# Designing a minibinder against a GM2 activator-like protein

The target is the ganglioside GM2 activator-like protein from Scyliorhinus.

Target sequence: MVLPLSITLLVIHLFHQIRTSNSLSWNVCNDNDSPIILNNFSIQPDPIKIPGTISIACSFYVNKSISLPKVEVAVQKKFLFWWKLPCINPKCTYDLCELLHLESSCVLNPGYLNFPQTTFDIPQSPLLSFWTAGEYNAKVHLKSNEVNVGCFDFYFNVET

Starting binder sequence: EASRRVRFKFEKDDDGDWTLKATVTRDGKKTRTYTEPDLDSDDLGLNAFVLIAFIAVFAQAIDS

Co-folded model of the target and the binder:
Amino acid sequence: MVLPLSITLLVIHLFHQIRTSNSLSWNVCNDNDSPIILNNFSIQPDPIKIPGTISIACSFYVNKSISLPKVEVAVQKKFLFWWKLPCINPKCTYDLCELLHLESSCVLNPGYLNFPQTTFDIPQSPLLSFWTAGEYNAKVHLKSNEVNVGCFDFYFNVET
Amino acid sequence: EASRRVRFKFEKDDDGDWTLKATVTRDGKKTRTYTEPDLDSDDLGLNAFVLIAFIAVFAQAIDS
């Protein structure tokens, strides 16, 4: 009986940690020297409800002038283990300069970039609803001329 | 300040394939439209939303 109490408290603590990590979390990936660093990120509601309306606000710090990067995104969903979701294009990569139709110079200047709250209206997906609700991970790489200039890792939950 | 909204819509094209349209508005005025053609009918929804969310965030830096 002496050991069951301490084991019980450890199990409760571990279980509580698992449950409390169900919310949005984010970090800068394993790249100390990246010129683009995610400073703040918020999303409401948490968990995200789809279909529905979500609001996102964020800020970045840019430590030097860099060409506007390509955005590479990999989204994974957890069933038993993490499964990579399919991409729209071969590398899940978008060129921001081309998509924004910029002519002469696609440059991020140094300093803080604060993005005010933006609202997203997300409709019912043609996917089955049990495939929509769950735990998700999004890894975002920013690449300029094939060099990693930013890396962000997001964990979030979706409900229907 | 200026409010920015992104509305997503799934549409079928003439071949029966799903497309994803994103309309970006600022203070109610359309500023950009993005269309991803030929979506696979599988789990594409969240990849597209994450990608377009990042596009919209960086577009604010360029459009300001």

All structures and binding outcomes described here are computed predictions, not measurements.

## The binder's C-terminus and strands

Introduced into the starting binder, our first template, p.Ser64Asn leaves predicted affinity about the same. Neither side chain at this terminal position holds a lasting contact with the target, so the template stands.

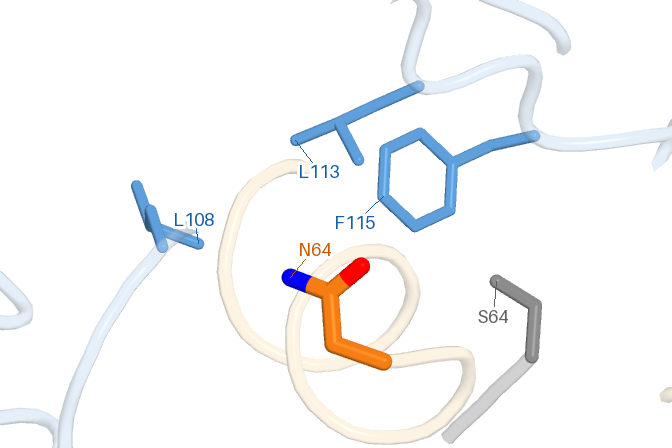
Mutation p.Ser64Asn with target Leu108, Leu113 and Phe115, the old binder overlaid on the new pose (old side chain gray, new orange, target blue). Throughout, dashed lines are the polar contacts of just the one model drawn; the text follows the consensus of the predictions, so the two can differ.

The next design, p.Glu36Asp + p.Gln60Met, is predicted to destabilize binding. In the binder's third strand, Glu36 rests against target Ile88 and hydrogen-bonds to target Tyr94, whereas the shorter Asp hardly reaches either. In the binder helix, Met60 gives up a hydrogen bond to target Thr118. Either mutation could be responsible.

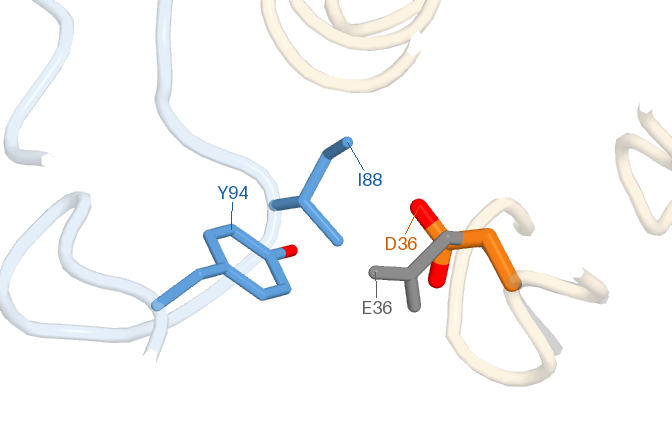
Mutation p.Glu36Asp with target Ile88 and Tyr94.

Against the template, p.Phe10Ala + p.Glu36His loses heavily on predicted binding. Ala removes the first-strand ring that lies on target Pro123, Ser125 and Pro126, while His replaces the partner of target Tyr94. The binder cannot be placed reliably, so its new contacts are unknown.

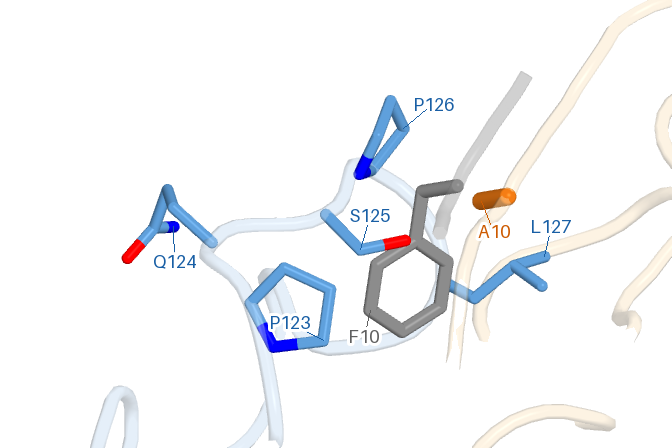
Mutation p.Phe10Ala with target Pro123 through Leu127.

For p.Arg5Leu + p.Val6Ile, we'd expect far weaker binding than the template's. Binder Arg5 forms a salt bridge with target Asp121, and binder Val6 pairs its backbone with target Thr119 and Asp121. Losing the charge or crowding the paired strands might explain the drop, but no dependable pose emerges to settle it.

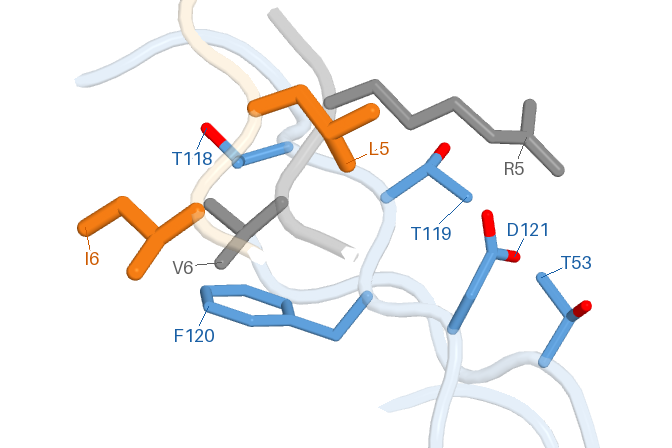
Mutations p.Arg5Leu + p.Val6Ile overlaid on the earlier pose, with target Thr53 and Thr118 through Asp121.

## The binder helix and its neighbors

The p.Phe49Ile + p.Ser64Asn combination enhances predicted affinity and becomes the template. Binder Phe49 touches target Ile122 and Pro123, and the smaller Ile keeps the first contact. Because p.Ser64Asn alone is neutral, the gain probably comes from Ile49, perhaps through a better fit, though no added contact explains it.

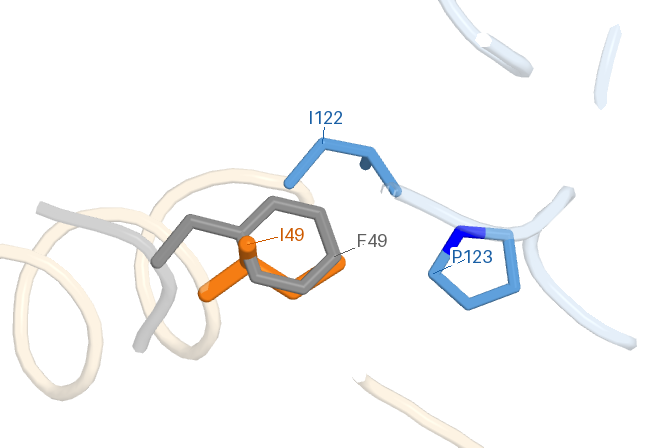
Mutation p.Phe49Ile with target Ile122 and Pro123.

In this template, p.Tyr34Trp + p.Leu51Met is expected to leave affinity intact, and is not adopted. Binder Met51 retains leucine's contacts with target Val73 and Tyr94 and adds target Cys87 and Ile88. Binder Trp34 finds no steady partner, where Tyr only grazed the target. Extra contacts need not bring a net gain.

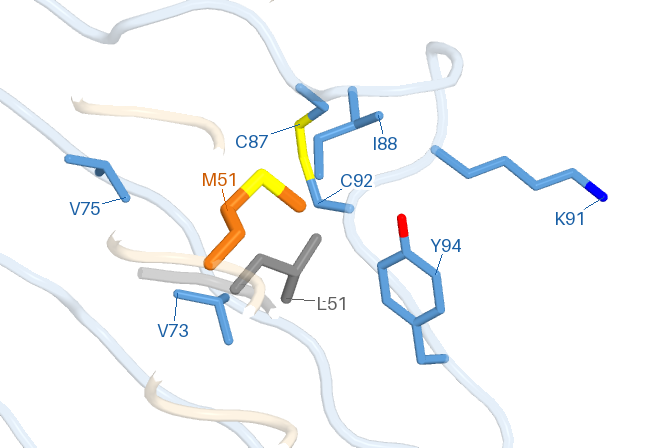
Mutation p.Leu51Met with target residues including Val73, Cys87, Ile88 and Tyr94.

Introducing p.Val57Ala conserves predicted affinity, and the template stays. Both side chains meet target Phe115, suggesting that a methyl group suffices at this point on the helix.

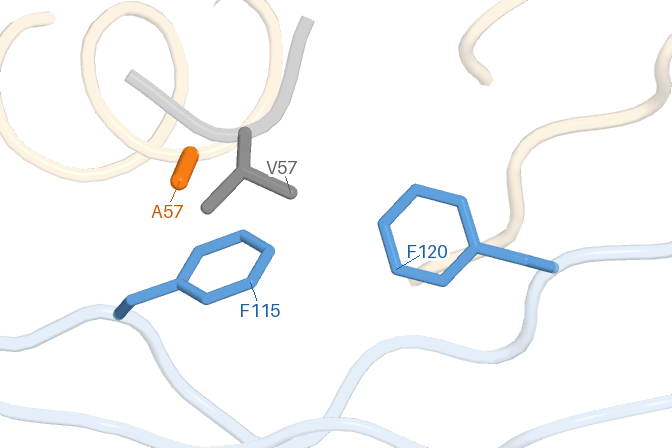
Mutation p.Val57Ala with target Phe115 and Phe120.

For p.Phe54Tyr, the computed verdict is weaker binding. Binder Phe54 sits among target Val71, Val140 and Leu142, whereas Tyr meets target Ile88 and Tyr94 in a different pose. Burying a hydroxyl without a hydrogen-bond partner is costly, which may keep Tyr out of the nonpolar site.

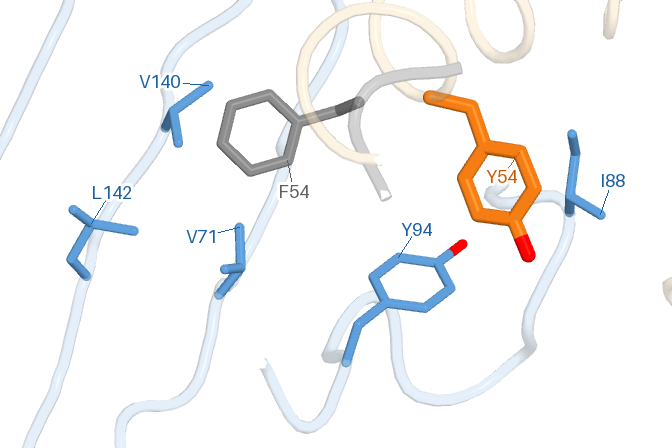
Mutation p.Phe54Tyr with target Val71, Ile88, Tyr94, Val140 and Leu142.

Against the template, p.Asn47Asp + p.Ile55Leu is predicted to lose by a wide margin. Binder Asn47 hydrogen-bonds to the backbone of target Pro86, and binder Ile55 nestles against target Tyr94, Leu96 and Leu99. Asp replaces a hydrogen-bond donor with a charge, and Leu moves a branch point. Either could hurt, and no reliable pose is found.

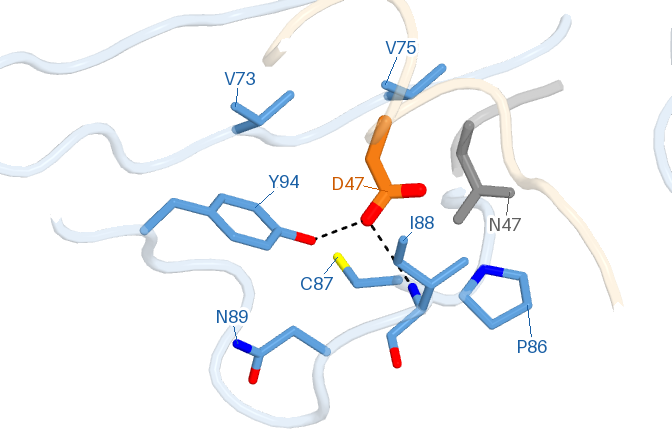
Mutation p.Asn47Asp with target residues including Val75 and Pro86.

With p.Leu46Pro + p.Ala48Leu, we'd expect weaker binding than the template's. Binder position 46 trades target Tyr136 for Trp131, while binder Leu48 presses on target Ile88, which Ala only brushed. Proline may distort the start of the helix, or leucine may crowd it.

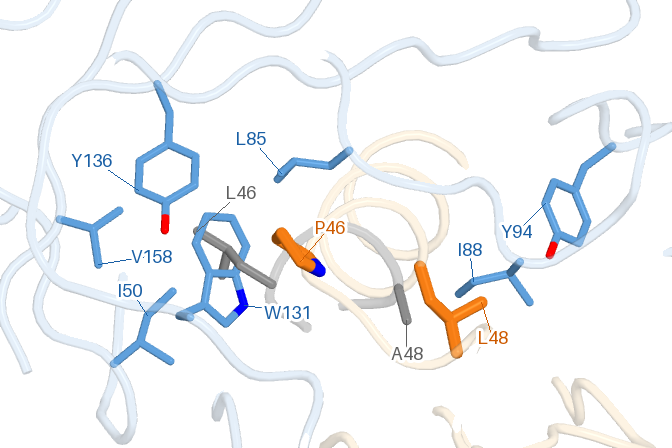
Mutations p.Leu46Pro + p.Ala48Leu with target residues including Ile88, Trp131 and Tyr136.

The p.Arg32Val + p.Phe58Met pair sharply reduces modelled affinity. In the binder's third strand, Val32 loses arginine's contact with target Leu100. Binder Met58 only skims target Leu96 and Leu108, against which Phe was seated. Both sites lose packing, so neither can be singled out.

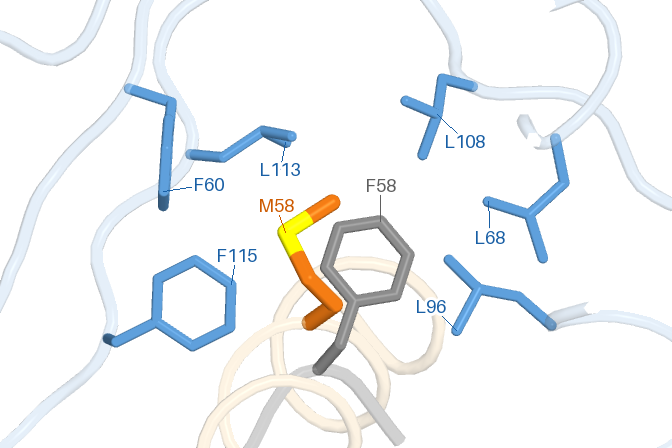
Mutation p.Phe58Met with target residues including Leu96, Leu108 and Phe115.

## The aromatic residues of the binder's first strand

On its own, p.Phe10Leu is expected to lower affinity. Binder Phe10 covers target Pro123, Ser125 and Pro126, while Leu makes only glancing contact with the serine. Aromatic rings stack well against proline, which plausibly accounts for the difference.

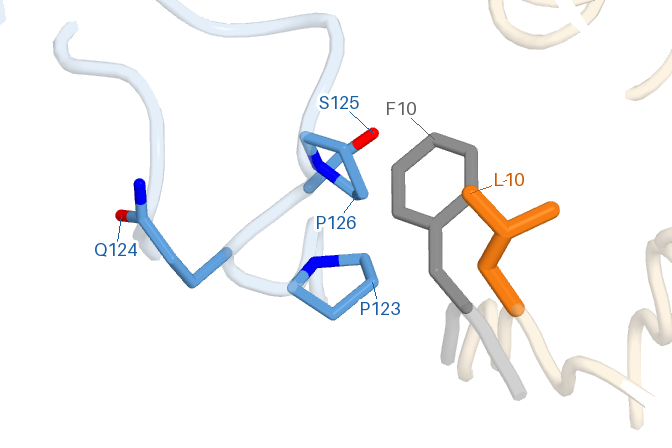
Mutation p.Phe10Leu with target Pro123 through Pro126.

Introduced together, p.Phe8Ile + p.Phe10Tyr conserve predicted affinity and are not carried forward. Binder Tyr10 keeps the contacts of Phe, consistent with a preference for a ring. Binder Ile8 loses target Phe120 but preserves packing with target Pro123 and backbone pairing with target Asp121.

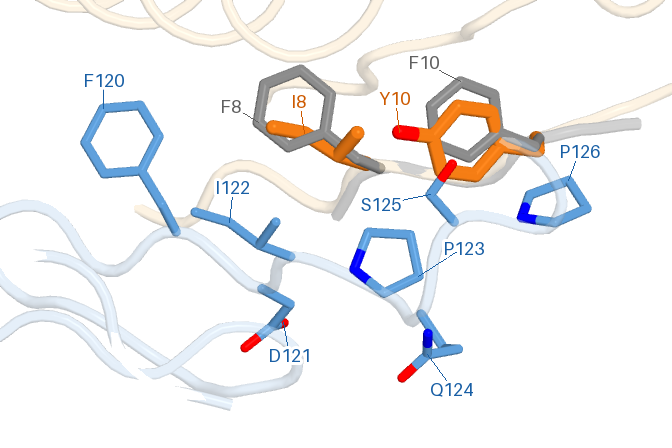
Mutations p.Phe8Ile + p.Phe10Tyr with target Phe120 through Pro126.

## The helix ends and the periphery

For p.Gln60Leu, the computed verdict is stronger binding, and this design becomes the template. Binder Gln60, by now only just in reach of target Thr118, gives way to a Leu that lies against target Phe115. Nonpolar packing on that ring is a likely source of the gain. Met at this position was part of a losing design, but was never tried alone.

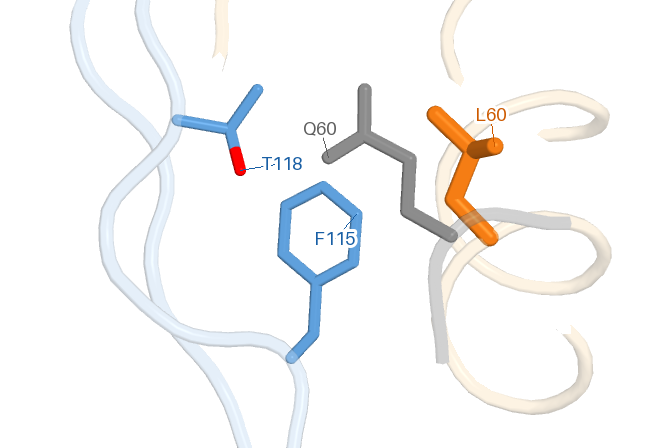
Mutation p.Gln60Leu with target Phe115 and Thr118.

Against the new template, p.Ser41Ile + p.Ile62Asp loses badly on predicted binding. Binder loop position 41 grazes target Leu127 before and after. At the helix end, binder Ile62 contacts target Leu68 and Leu100, while Asp holds on to nothing. A charge probably suits those leucines poorly, although its effect is not isolated.

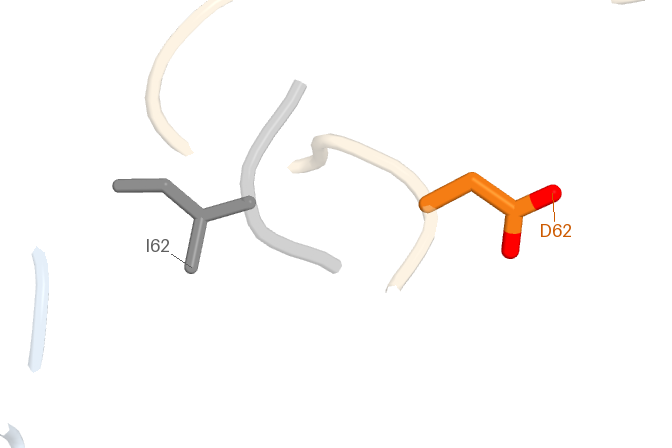
Mutation p.Ile62Asp, the old binder overlaid on the new pose, with no target residue near enough to draw.

For p.Gly45Met, we'd expect weaker binding than the template's. Binder Gly45, just before the helix, brushes target Ser125. Met reaches target Leu127 and Leu128, but the pose shifts, separating binder Phe8 from target Pro123 and binder Phe10 from target Pro126. Making room for a side chain here seems to cost contacts elsewhere.

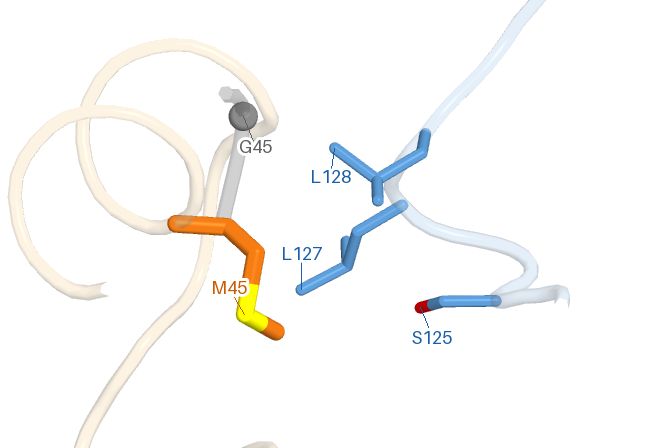
Mutation p.Gly45Met with target Ser125, Leu127 and Leu128.

The p.Ser41Ile + p.Val50Thr pair greatly reduces predicted affinity. Binder Ile41 now engages target Leu127 in a shifted pose, but binder Thr50 loses valine's contacts with target Val75 and Phe156. A hydroxyl may be unwelcome there. However, both designs containing Ile41 fare badly, so it could also be responsible.

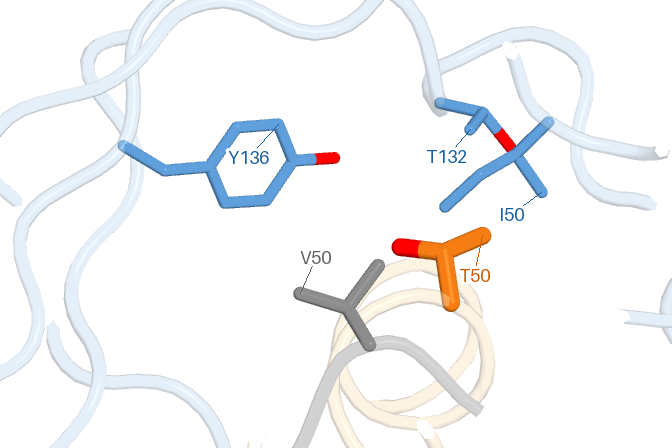
Mutation p.Val50Thr with target Ile50, Thr132 and Tyr136, the old binder overlaid on the new pose.

In the binder, p.Gly45Met + p.Ala48Leu is expected to lower affinity steeply. The pose moves, binder position 48 loses target Ile88, and neither new side chain finds a lasting partner. The drop exceeds that of p.Gly45Met alone, suggesting that the bulk of Leu48 adds to the problem.

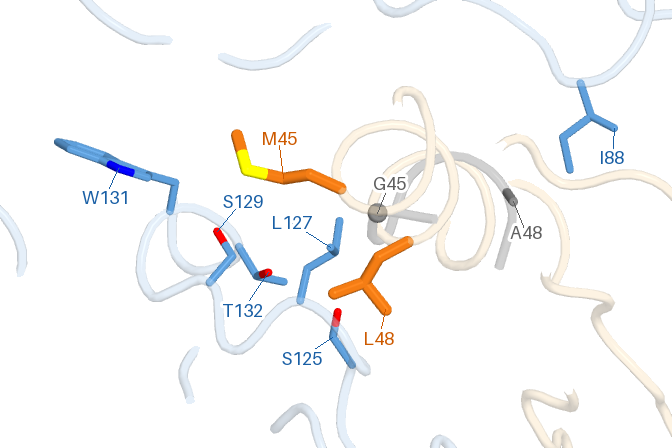
Mutations p.Gly45Met + p.Ala48Leu with target residues including Ile88, Ser125 and Leu127.

Introduced into the binder's second strand, p.Lys21Thr conserves predicted affinity, and the template is kept. Neither residue steadily contacts the target, which probably explains the tie.

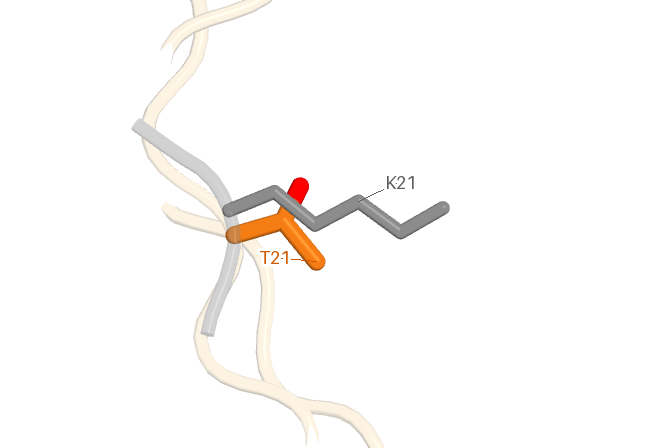
Mutation p.Lys21Thr, with no target residue near enough to draw.

## The interface as a whole

The best design carries p.Phe49Ile + p.Gln60Leu + p.Ser64Asn. It is predicted to bind far better than the starting binder, and its interface is modelled with confidence.

Final binder sequence: EASRRVRFKFEKDDDGDWTLKATVTRDGKKTRTYTEPDLDSDDLGLNAIVLIAFIAVFALAIDN

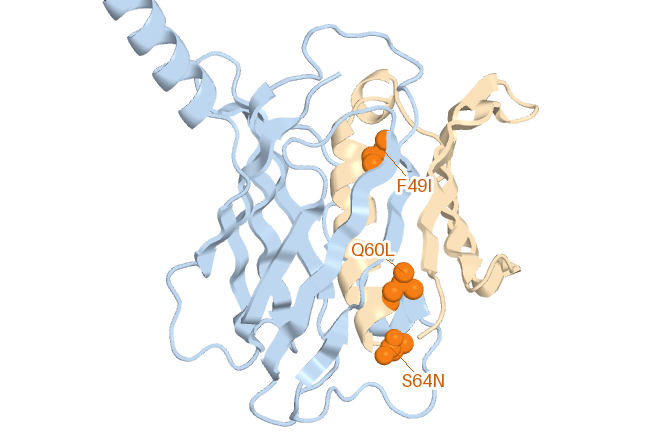
The final complex, with the target pale blue, the binder pale orange and side chains that differ from the start as orange spheres.

The predictions favor a binder whose first strand pairs with target Thr119 through Asp121. Binder Arg5 and Arg7 form salt bridges to that aspartate, and an aromatic ring at binder position 10 covers the nearby target prolines. Polar binder residues elsewhere have specific partners: Glu36 bonds to target Tyr94, and Asn47 to the backbone of target Pro86.

They also favor a largely nonpolar binder helix, with Val50, Phe54 and Phe58 against the target's hydrophobic strands, Ile55 against target Tyr94, and Ile62 beside target leucines. The predicted gains point to aliphatic side chains at binder positions 49 and 60, Ile by target Ile122 and Leu by target Phe115. Binder positions 21, 57 and 64 tolerate the changes tried.

In the binder, the predictions argue against losing the ring at position 10, adding a hydroxyl at 54 or putting bulk at 45. Paired mutations give less certain warnings against bulk at 48, proline at 46, polar residues at 50 or 62, and replacing Arg5, Glu36, Asn47 or Phe58.